The target is a Rieske domain-containing protein from Hyphomicrobiales.

Target sequence: MTMIDRPWIGIGRIEDIPQLGARRIEAGYMTIGLFRTAGDEVFAIEDKCPHKGGPLSQGIVHDGCVTCPLHNMVISLTTGETQGPDEGTVRTFRTRIQDGEIQLSGEDLAAAANAVRAA

Starting nanobody, numbered sequentially along its chain: EVQLVESGGGLVQPGGSLRLSCAASGFWVSFLSVGWFRQAPGQEREFVALIEGPRGRTDYSDSAKGRFTISRDNAKNTVYLQMNSLKPEDTGVYFCAAVYYRTPVREPEEFAYWGQGTQVTVSS

Backbone model:
């Protein structure tokens, strides 16, 4: 029948992201940060700090979190939620790694596309 | 769901130029494989050009190489086909087609979403 299902979308190799580091993907008006932990987990969140839009991809990756370089806001890579007294959330994208290829949820990308269009 | 709307077709003299646009909605073009196909009356749809994936890999048919350029503007979620040095043989309905980016594609059967088409006529 139709190819309506949104598959997992290959976006790069884990080797391209330094451990405790990040890479950016530009998706139109939205930028996605890919973050690699010391344990080689990869997380994807919108590359925009909730406070003033700072680039989280330039922050410090630690303990499943990233700390914004401009305002020291700490963001959970798993949930996108700020830690501590600060408020705000960052959109997250489900990820998986198959044979070294990083893949993002097509469903989550579609949800983000709809949200940007509505804004 | 992905929807595609073509524009920019028309009547042009041999040697002329046209720029076709394919405006996409429902998904980011940077995560799609987006191609242009053309169909003359009584003929099957023929691959013209492709742009796909976050890195924007392109591919062209032999007849398009050197004359046509595919590009995209991710901010406008739009794919373009710049057609230069047009010939009568380029006459046909041009379709934009898309599928979620996975592996290199080229055949019409590999594309899930299609536009309505825009007519390009090259004649004196």
């Amino acid at each position: 029948m139709t190819m309506i299902d949104r598959p997992w979308i290959g976006i790069g190799r884990i080797e391209d992201i330094p451990q405790l580091g990040a890479r950016r993907i530009e998706a139109g008006y939205m930028t996605i940060g890919l973050f690699r932990t010391a344990g080689d987990e990869v997380f994807a969140i919108e590359d925009k700090c909730p406070h003033k839009g700072g680039p989280l991809s330039q922050g410090i990756v630690h303990d499943g979190c990233v700390t914004c370089p401009l305002h020291n806001m700490v963001i959970s890579l798993t949930t996108g939620e700020t830690q501590g007294p600060d408020e705000g959330t960052v959109r997250t994208f489900r990820t998986r790694i198959q044979d070294g290829e990083i893949q993002l949820s097509g469903e989550d990308l579609a949800a983000a596309a709809n949200a940007v269009r509505a804004a | 769901e992905v929807q595609l709307v073509e524009s920019g077709g028309g009547l042009v003299q041999p040697g002329g130029s046209l720029r076709l646009s394919c405006a996409a909605s429902g998904f980011w073009v940077s995560f799609l494989s987006v191609g242009w196909f053309r169909q003359a009356p009584g003929q099957e749809r023929e691959f013209v050009a492709l742009i796909e994936g976050p890195r924007g890999r392109t591919d062209y048919s032999d007849s398009a190489k050197g004359r046509f350029t595919i590009s995209r503007d991710n901010a406008k979620n739009t794919v373009y086909l710049q057609m230069n040095s047009l010939k009568p043989e380029d006459t046909g309905v041009y379709f934009c087609a898309a599928v979620y980016y996975r592996t290199p594609v080229r055949e019409p059967e590999e594309f899930a979403y299609w536009g309505q088409g825009t007519q390009v006529t090259v004649s004196s």

All structures here are computed models of the complex, and every binding outcome is a prediction drawn from them, not a measurement.

The first candidate changes the binder's phenylalanine 27 to glutamine in CDR1 and tyrosine 100 to valine in CDR3. Predicted binding is greatly reduced from the start. Phe27 had rested against the target's Ile9, Leu109 and Ala110, and Tyr100 against its Pro7. The variant cannot be placed reliably, but a polar amide is probably a poor match for the first of those nonpolar patches.

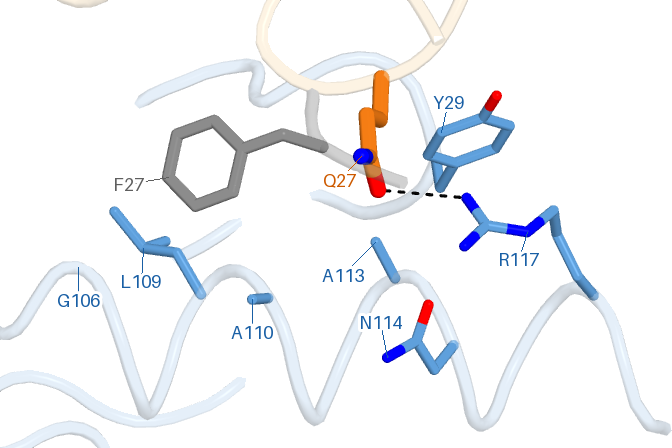
Phenylalanine 27 to glutamine near target Leu109 and Ala110, with the old side chain gray, the new one orange and target residues blue. Only one of the repeated predictions is pictured each time, with dashes for its possible hydrogen bonds; some don't hold up in repeat predictions, and the text doesn't count them.

Substituting phenylalanine 27 to methionine and tryptophan 28 to arginine is also far inferior to the start by the score. Trp28 had lain against target Ala27, Met30, Leu109, Ala112 and Ala113, hydrogen bonding to the Leu109 backbone. No dependable complex emerges, plausibly because a charge now faces this hydrophobic surface.

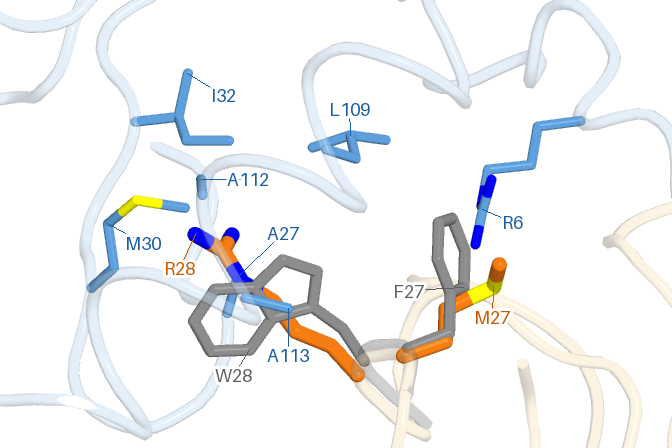
Tryptophan 28 to arginine and phenylalanine 27 to methionine, overlaid on the earlier pose by target Met30 and Leu109.

With tryptophan 28 to proline and, in CDR2, proline 54 to valine, predicted binding is improved. Pro28 touches only target Tyr29 and Ala113, but Val54 keeps the contact with target Ile11 and adds Ile25. The binder's Tyr100 also reaches target Ile9, and its Tyr101 forms a backbone hydrogen bond with target Gly10. These gains may outweigh the lost indole ring, although neither substitution is tested alone. This candidate becomes the current lead.

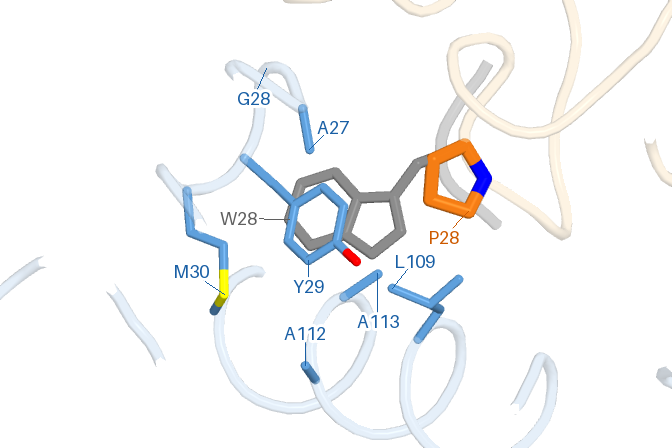
Tryptophan 28 to proline beside target Tyr29, Met30 and Ala113.

On that lead, phenylalanine 27 to serine and serine 30 to leucine, both in CDR1, make the modelled interaction much weaker. Phe27 had spanned target Arg6, Ile9 and the helix around Leu109, whereas Ser30 only grazed target Ala27. The new arrangement is uncertain, but serine seems too small and polar to replace the ring.

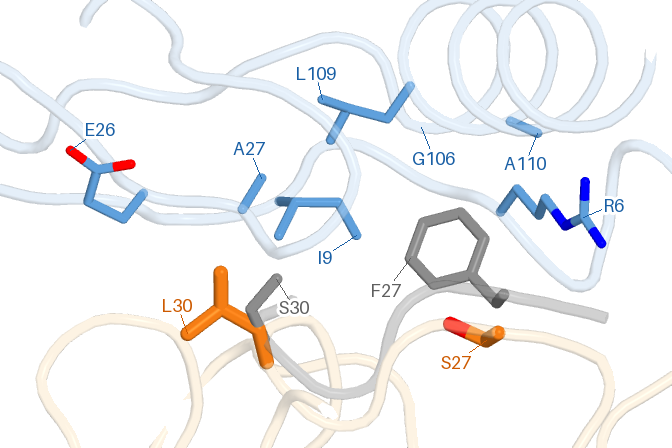
Phenylalanine 27 to serine and serine 30 to leucine, with target Ile9, Ala27 and Leu109.

Phenylalanine 31 to tyrosine in CDR1, paired with arginine 102 to asparagine in CDR3, is computed to be strongly unfavorable. Phe31 had sat among target Ile9, Ile11, Ile25, Ala27 and Leu109, while Arg102 lay near the like charge of target Arg96. The cost of burying a hydroxyl may exceed any relief from repulsion, though there is no trustworthy structure to check.

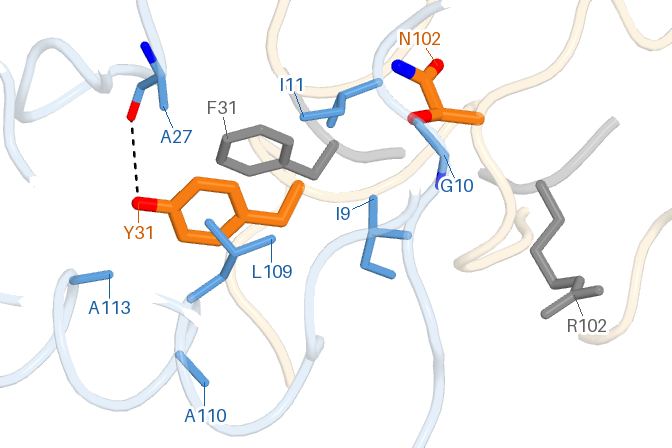
Phenylalanine 31 to tyrosine and arginine 102 to asparagine, with target Ile9, Ile11 and Leu109.

The next candidate combines arginine 55 to aspartate in CDR2 with tyrosine 100 to aspartate, arginine 102 to glutamate and threonine 103 to glycine in CDR3. It is far inferior by the score. Arg55 had formed a salt bridge with target Asp16, Tyr100 had covered target Arg6, Pro7 and Ile9, and Thr103 had no regular partner. The model settles on no clear placement, and acidic groups beside the nonpolar Pro7 and Ile9 are one possible cause.

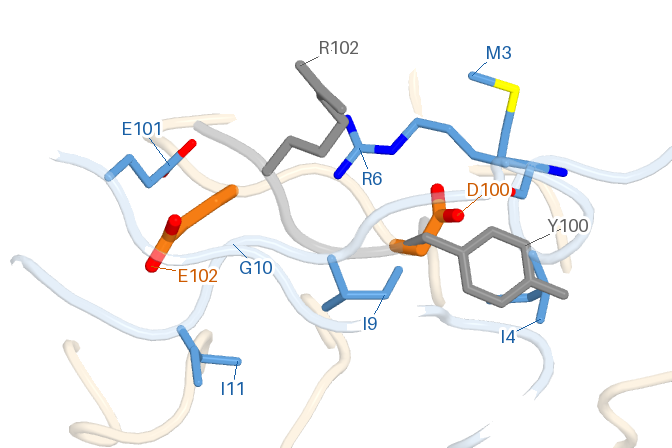
Tyrosine 100 to aspartate and arginine 102 to glutamate, with target Arg6, Ile9 and Glu101.

When serine 30 to threonine accompanies arginine 55 to aspartate, the modelled interaction gets stronger. Thr30 rests on target Ala27, which serine only brushed, and hydrogen bonds to its backbone. Asp55 trades the bridge to target Asp16 for one to target Arg23, so either charge can find a partner here. Either substitution could supply the gain, and both pass into the current lead.

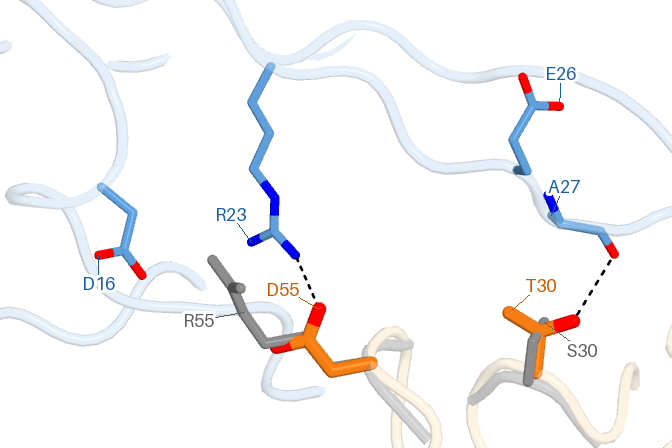
Serine 30 to threonine and arginine 55 to aspartate, with target Asp16, Arg23 and Ala27.

Threonine 30 to tryptophan, phenylalanine 31 to leucine, tyrosine 100 to valine and tyrosine 113 to threonine together reduce predicted binding sharply. They remove the hydroxyl of Thr30 and shrink two side chains that met target Ile9, while Tyr113, in CDR3, had no lasting contact. Poorer filling of the hydrophobic surface is a reasonable guess, but the new contacts are unresolved.

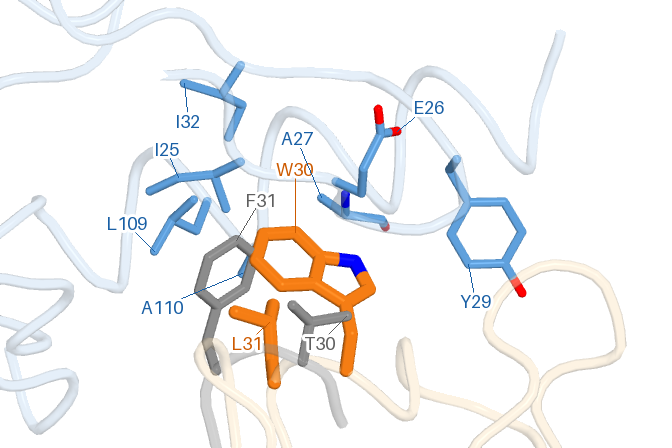
Phenylalanine 31 to leucine and threonine 30 to tryptophan, near target Ile25, Ala27 and Ile32.

A candidate with threonine 30 to leucine and arginine 102 to methionine is inferior by the score. Leu30 still touches target Ala27 but loses the hydrogen bond. Met102 meets target Pro7, where arginine only skimmed target Trp8 and Glu101. The added nonpolar contact apparently does not repay the lost polar one.

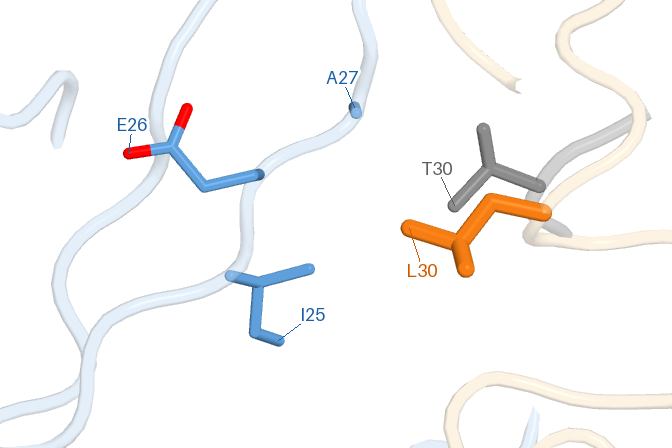
Threonine 30 to leucine beside target Ile25, Glu26 and Ala27.

Changing phenylalanine 27 to arginine, phenylalanine 31 to valine, valine 54 to isoleucine and arginine 102 to lysine is computed to be highly unfavorable. Both phenylalanines had contacted target Ile9 and Leu109. Their loss is a likelier cause than the two conservative substitutions, although the variant's position on the target is undetermined.

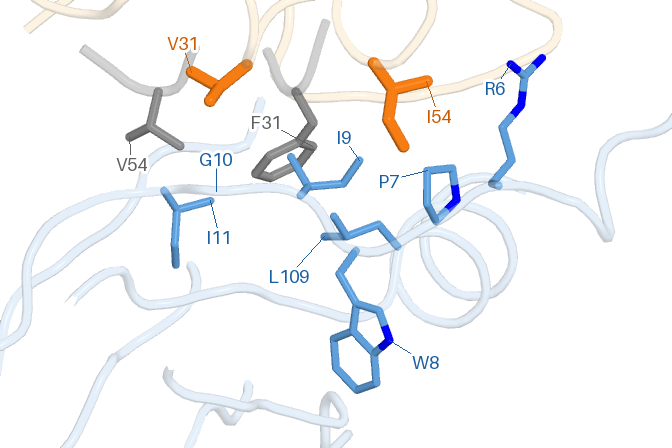
Phenylalanine 31 to valine and valine 54 to isoleucine, with target Ile9, Ile11 and Leu109.

Next come proline 28 to tryptophan, aspartate 55 to glutamate, tyrosine 100 to isoleucine and, also in CDR3, alanine 112 to aspartate. This candidate is superior by the score and becomes the current lead. Trp28 keeps proline's contacts with target Tyr29 and Ala113 and extends to Ala27, Gly28, Met30, Phe93, Leu109 and Ala112. Glu55 retains the bridge to target Arg23, Ile100 touches target Ile9 but not Pro7, and the binder's Asp112 has no steady partner.

Other binder residues adjust. Thr30 leaves target Ala27 to bond with the Glu26 backbone, framework Asn74 gains a backbone hydrogen bond with target Gly28, and Tyr101 loses its bond to target Gly10 while picking up Pro7. The indole's broad coverage is an appealing explanation, but it cannot be separated from the other substitutions.

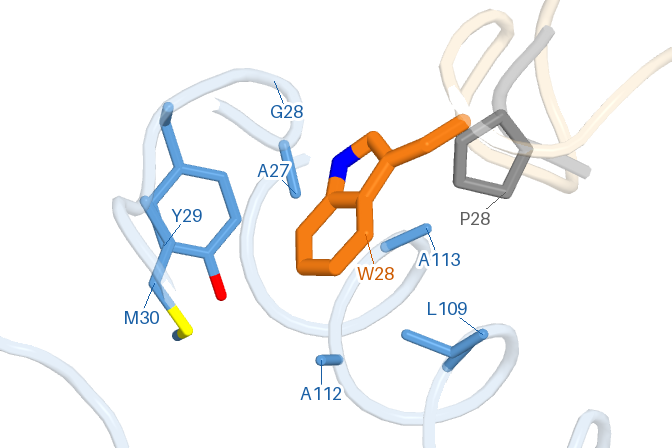
Proline 28 to tryptophan among target Tyr29, Met30, Leu109 and Ala113.

With tryptophan 28 to methionine and valine 54 to methionine, the modelled interaction gets far weaker than the new lead's. No reliable geometry results. Flexible methionines may reproduce neither the flat ring between the target's strands and helix nor valine's compact fit against target Ile11 and Ile25.

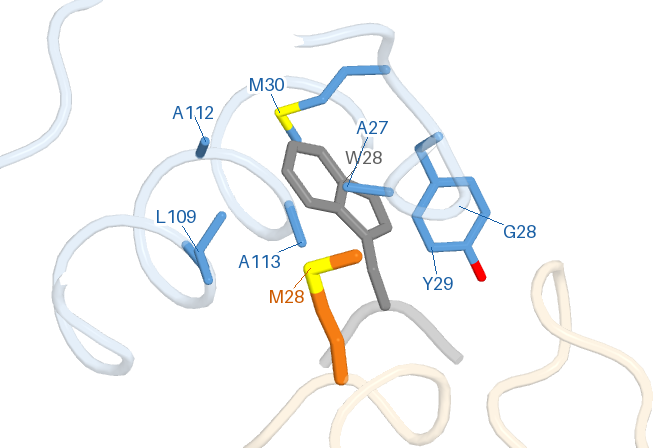
Tryptophan 28 to methionine near target Ala27, Met30 and Leu109.

Threonine 30 to alanine plus phenylalanine 31 to tyrosine leaves predicted binding greatly reduced. Alanine has no hydroxyl for the target's Glu26 backbone, while tyrosine brings one to a site lined by target isoleucines. The complex is poorly defined, but both Tyr31 candidates fit the idea that this site prefers a wholly nonpolar ring.

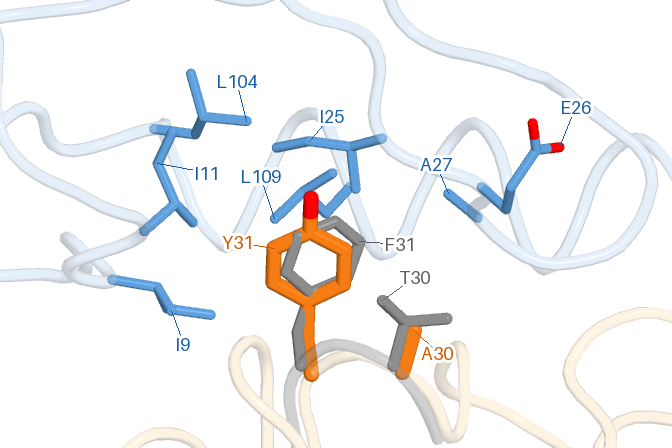
Phenylalanine 31 to tyrosine and threonine 30 to alanine, superimposed on the earlier pose with target Ile9, Ile25 and Glu26.

Tryptophan 28 to proline with glutamate 55 to glycine is much inferior by the score. The broad indole contact and the bridge to target Arg23 are removed together, and no convincing placement remains. Earlier leads carried Pro28, so its effect may depend on a salt bridge at position 55 or on other surrounding residues.

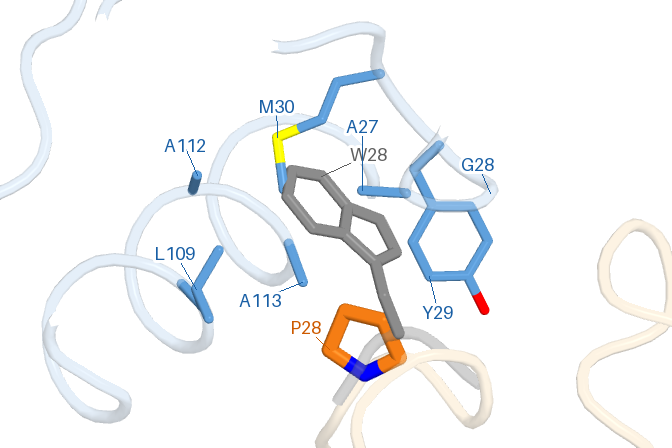
Tryptophan 28 to proline, with target Gly28, Tyr29 and Ala113.

Pairing phenylalanine 27 to histidine with tryptophan 28 to methionine is computed to be very unfavorable. The original rings had jointly covered the target helix at Gly106, Leu109, Ala110, Ala112 and Ala113. A more polar ring and a slimmer chain presumably cover it less well, though their contacts cannot be assigned.

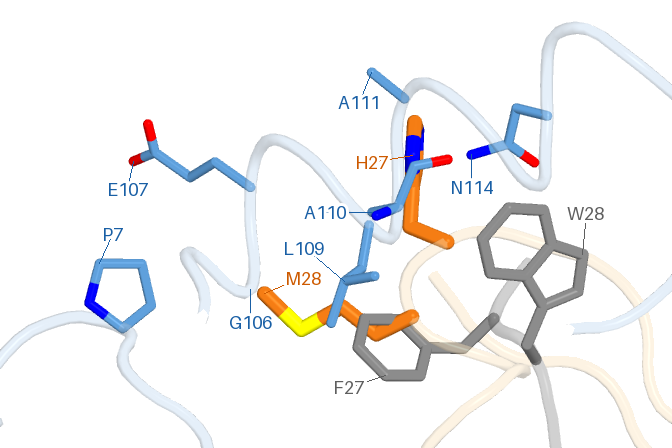
Tryptophan 28 to methionine and phenylalanine 27 to histidine, laid over the earlier pose by target Gly106, Leu109 and Ala110.

For phenylalanine 27 to histidine and valine 54 to leucine, predicted binding is again severely reduced. Trp28 is retained, yet the binding mode is still uncertain. Histidine may be too polar for target Ile9 and Leu109, or leucine may fit target Ile11 and Ile25 less neatly than valine.

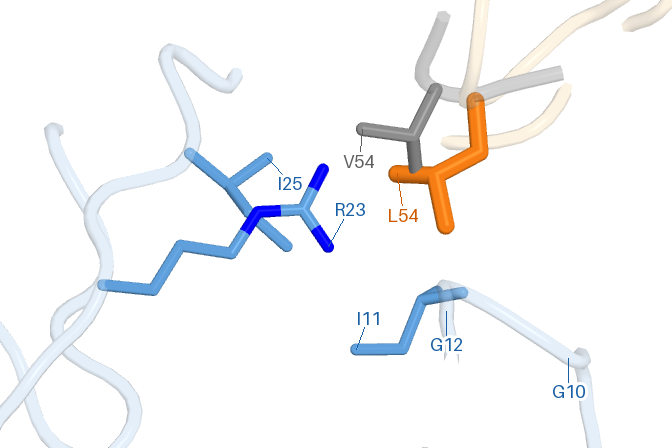
Valine 54 to leucine, overlaid on the earlier pose near target Ile11, Arg23 and Ile25.

Threonine 30 to isoleucine and tyrosine 101 to valine make the modelled interaction much weaker. Ile30 touches target Ala27 but gives up the hydrogen bond to the Glu26 backbone. Val101 makes no consistent contact, whereas tyrosine reached target Pro7, Ile9 and Gly106. The binder's Trp28 also shifts, exchanging target Gly28 and Phe93 for Val116 and a bond to the Leu109 backbone. Both the missing hydroxyl at 30 and the shorter reach at 101 could contribute.

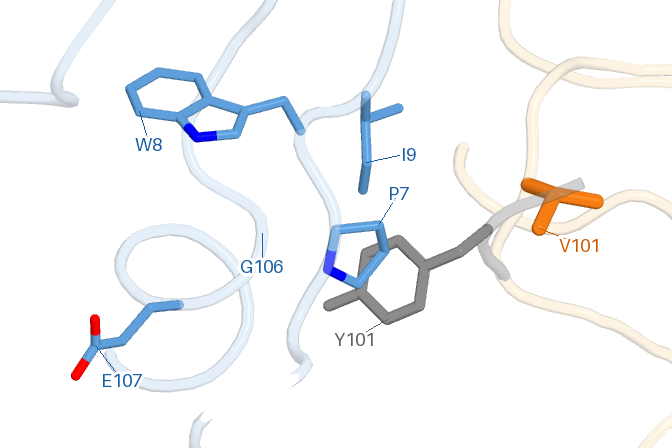
Tyrosine 101 to valine beside target Pro7, Ile9 and Gly106.

A candidate carrying tryptophan 28 to lysine, threonine 30 to lysine, phenylalanine 31 to aspartate and tyrosine 101 to arginine is far inferior by the score. Charged groups replace the threonine and three rings that lay on largely nonpolar target surface. No credible complex is obtained, as might be expected from the cost of stripping water from those charges.

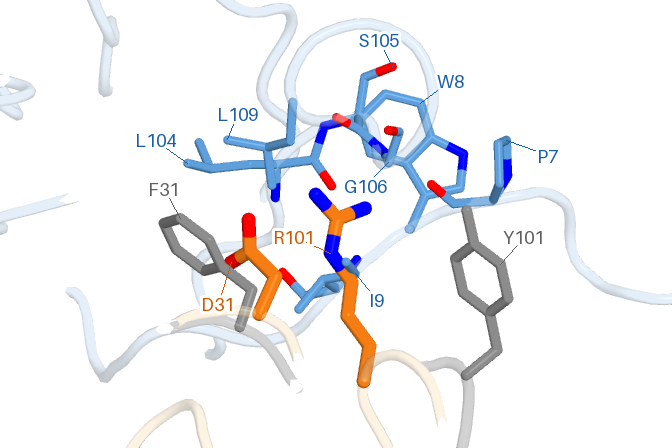
Tyrosine 101 to arginine and phenylalanine 31 to aspartate, set on the earlier pose with target Pro7, Ile9 and Leu109.

The best design overall is the lead carrying Trp28, Thr30, Val54, Glu55, Ile100 and Asp112, of which all but Trp28 differ from the start. Its predicted binding is greatly improved over the starting nanobody, and its interface is modelled with moderate confidence.

Final sequence: EVQLVESGGGLVQPGGSLRLSCAASGFWVTFLSVGWFRQAPGQEREFVALIEGVEGRTDYSDSAKGRFTISRDNAKNTVYLQMNSLKPEDTGVYFCAAVIYRTPVREPEEFDYWGQGTQVTVSS

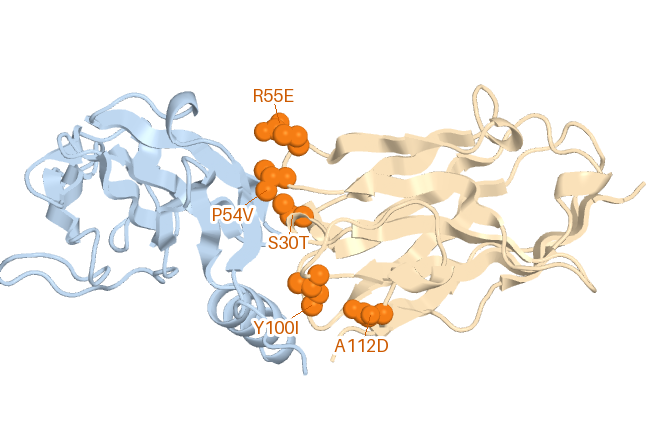
The whole final complex, with the target pale blue, the binder pale orange and side chains that differ from the start as orange spheres.

The predictions favor a binder that covers the target's hydrophobic strands and adjoining helix with aromatic CDR1 residues: Phe27 against Ile9 and the helix, Trp28 between Met30 and the helix, and Phe31 among Ile9, Ile11, Ile25 and Ile32. Around that core they favor a compact valine at binder position 54, a nonpolar side chain at 100 for target Ile9, and a tyrosine at 101 long enough to reach target Pro7 and Gly106. The preferred polar contacts are hydrogen bonds from Thr30 and Asn74 to the target backbone around Glu26 to Gly28, and an acid at 55 facing target Arg23.

The predictions disfavor polar, charged or smaller replacements at binder positions 27 and 31, including tyrosine at 31, as well as positive charge or methionine at 28, loss of the hydroxyl at 30, and a short side chain at 101. Because every candidate carries several substitutions, each of these preferences is inferred from combinations.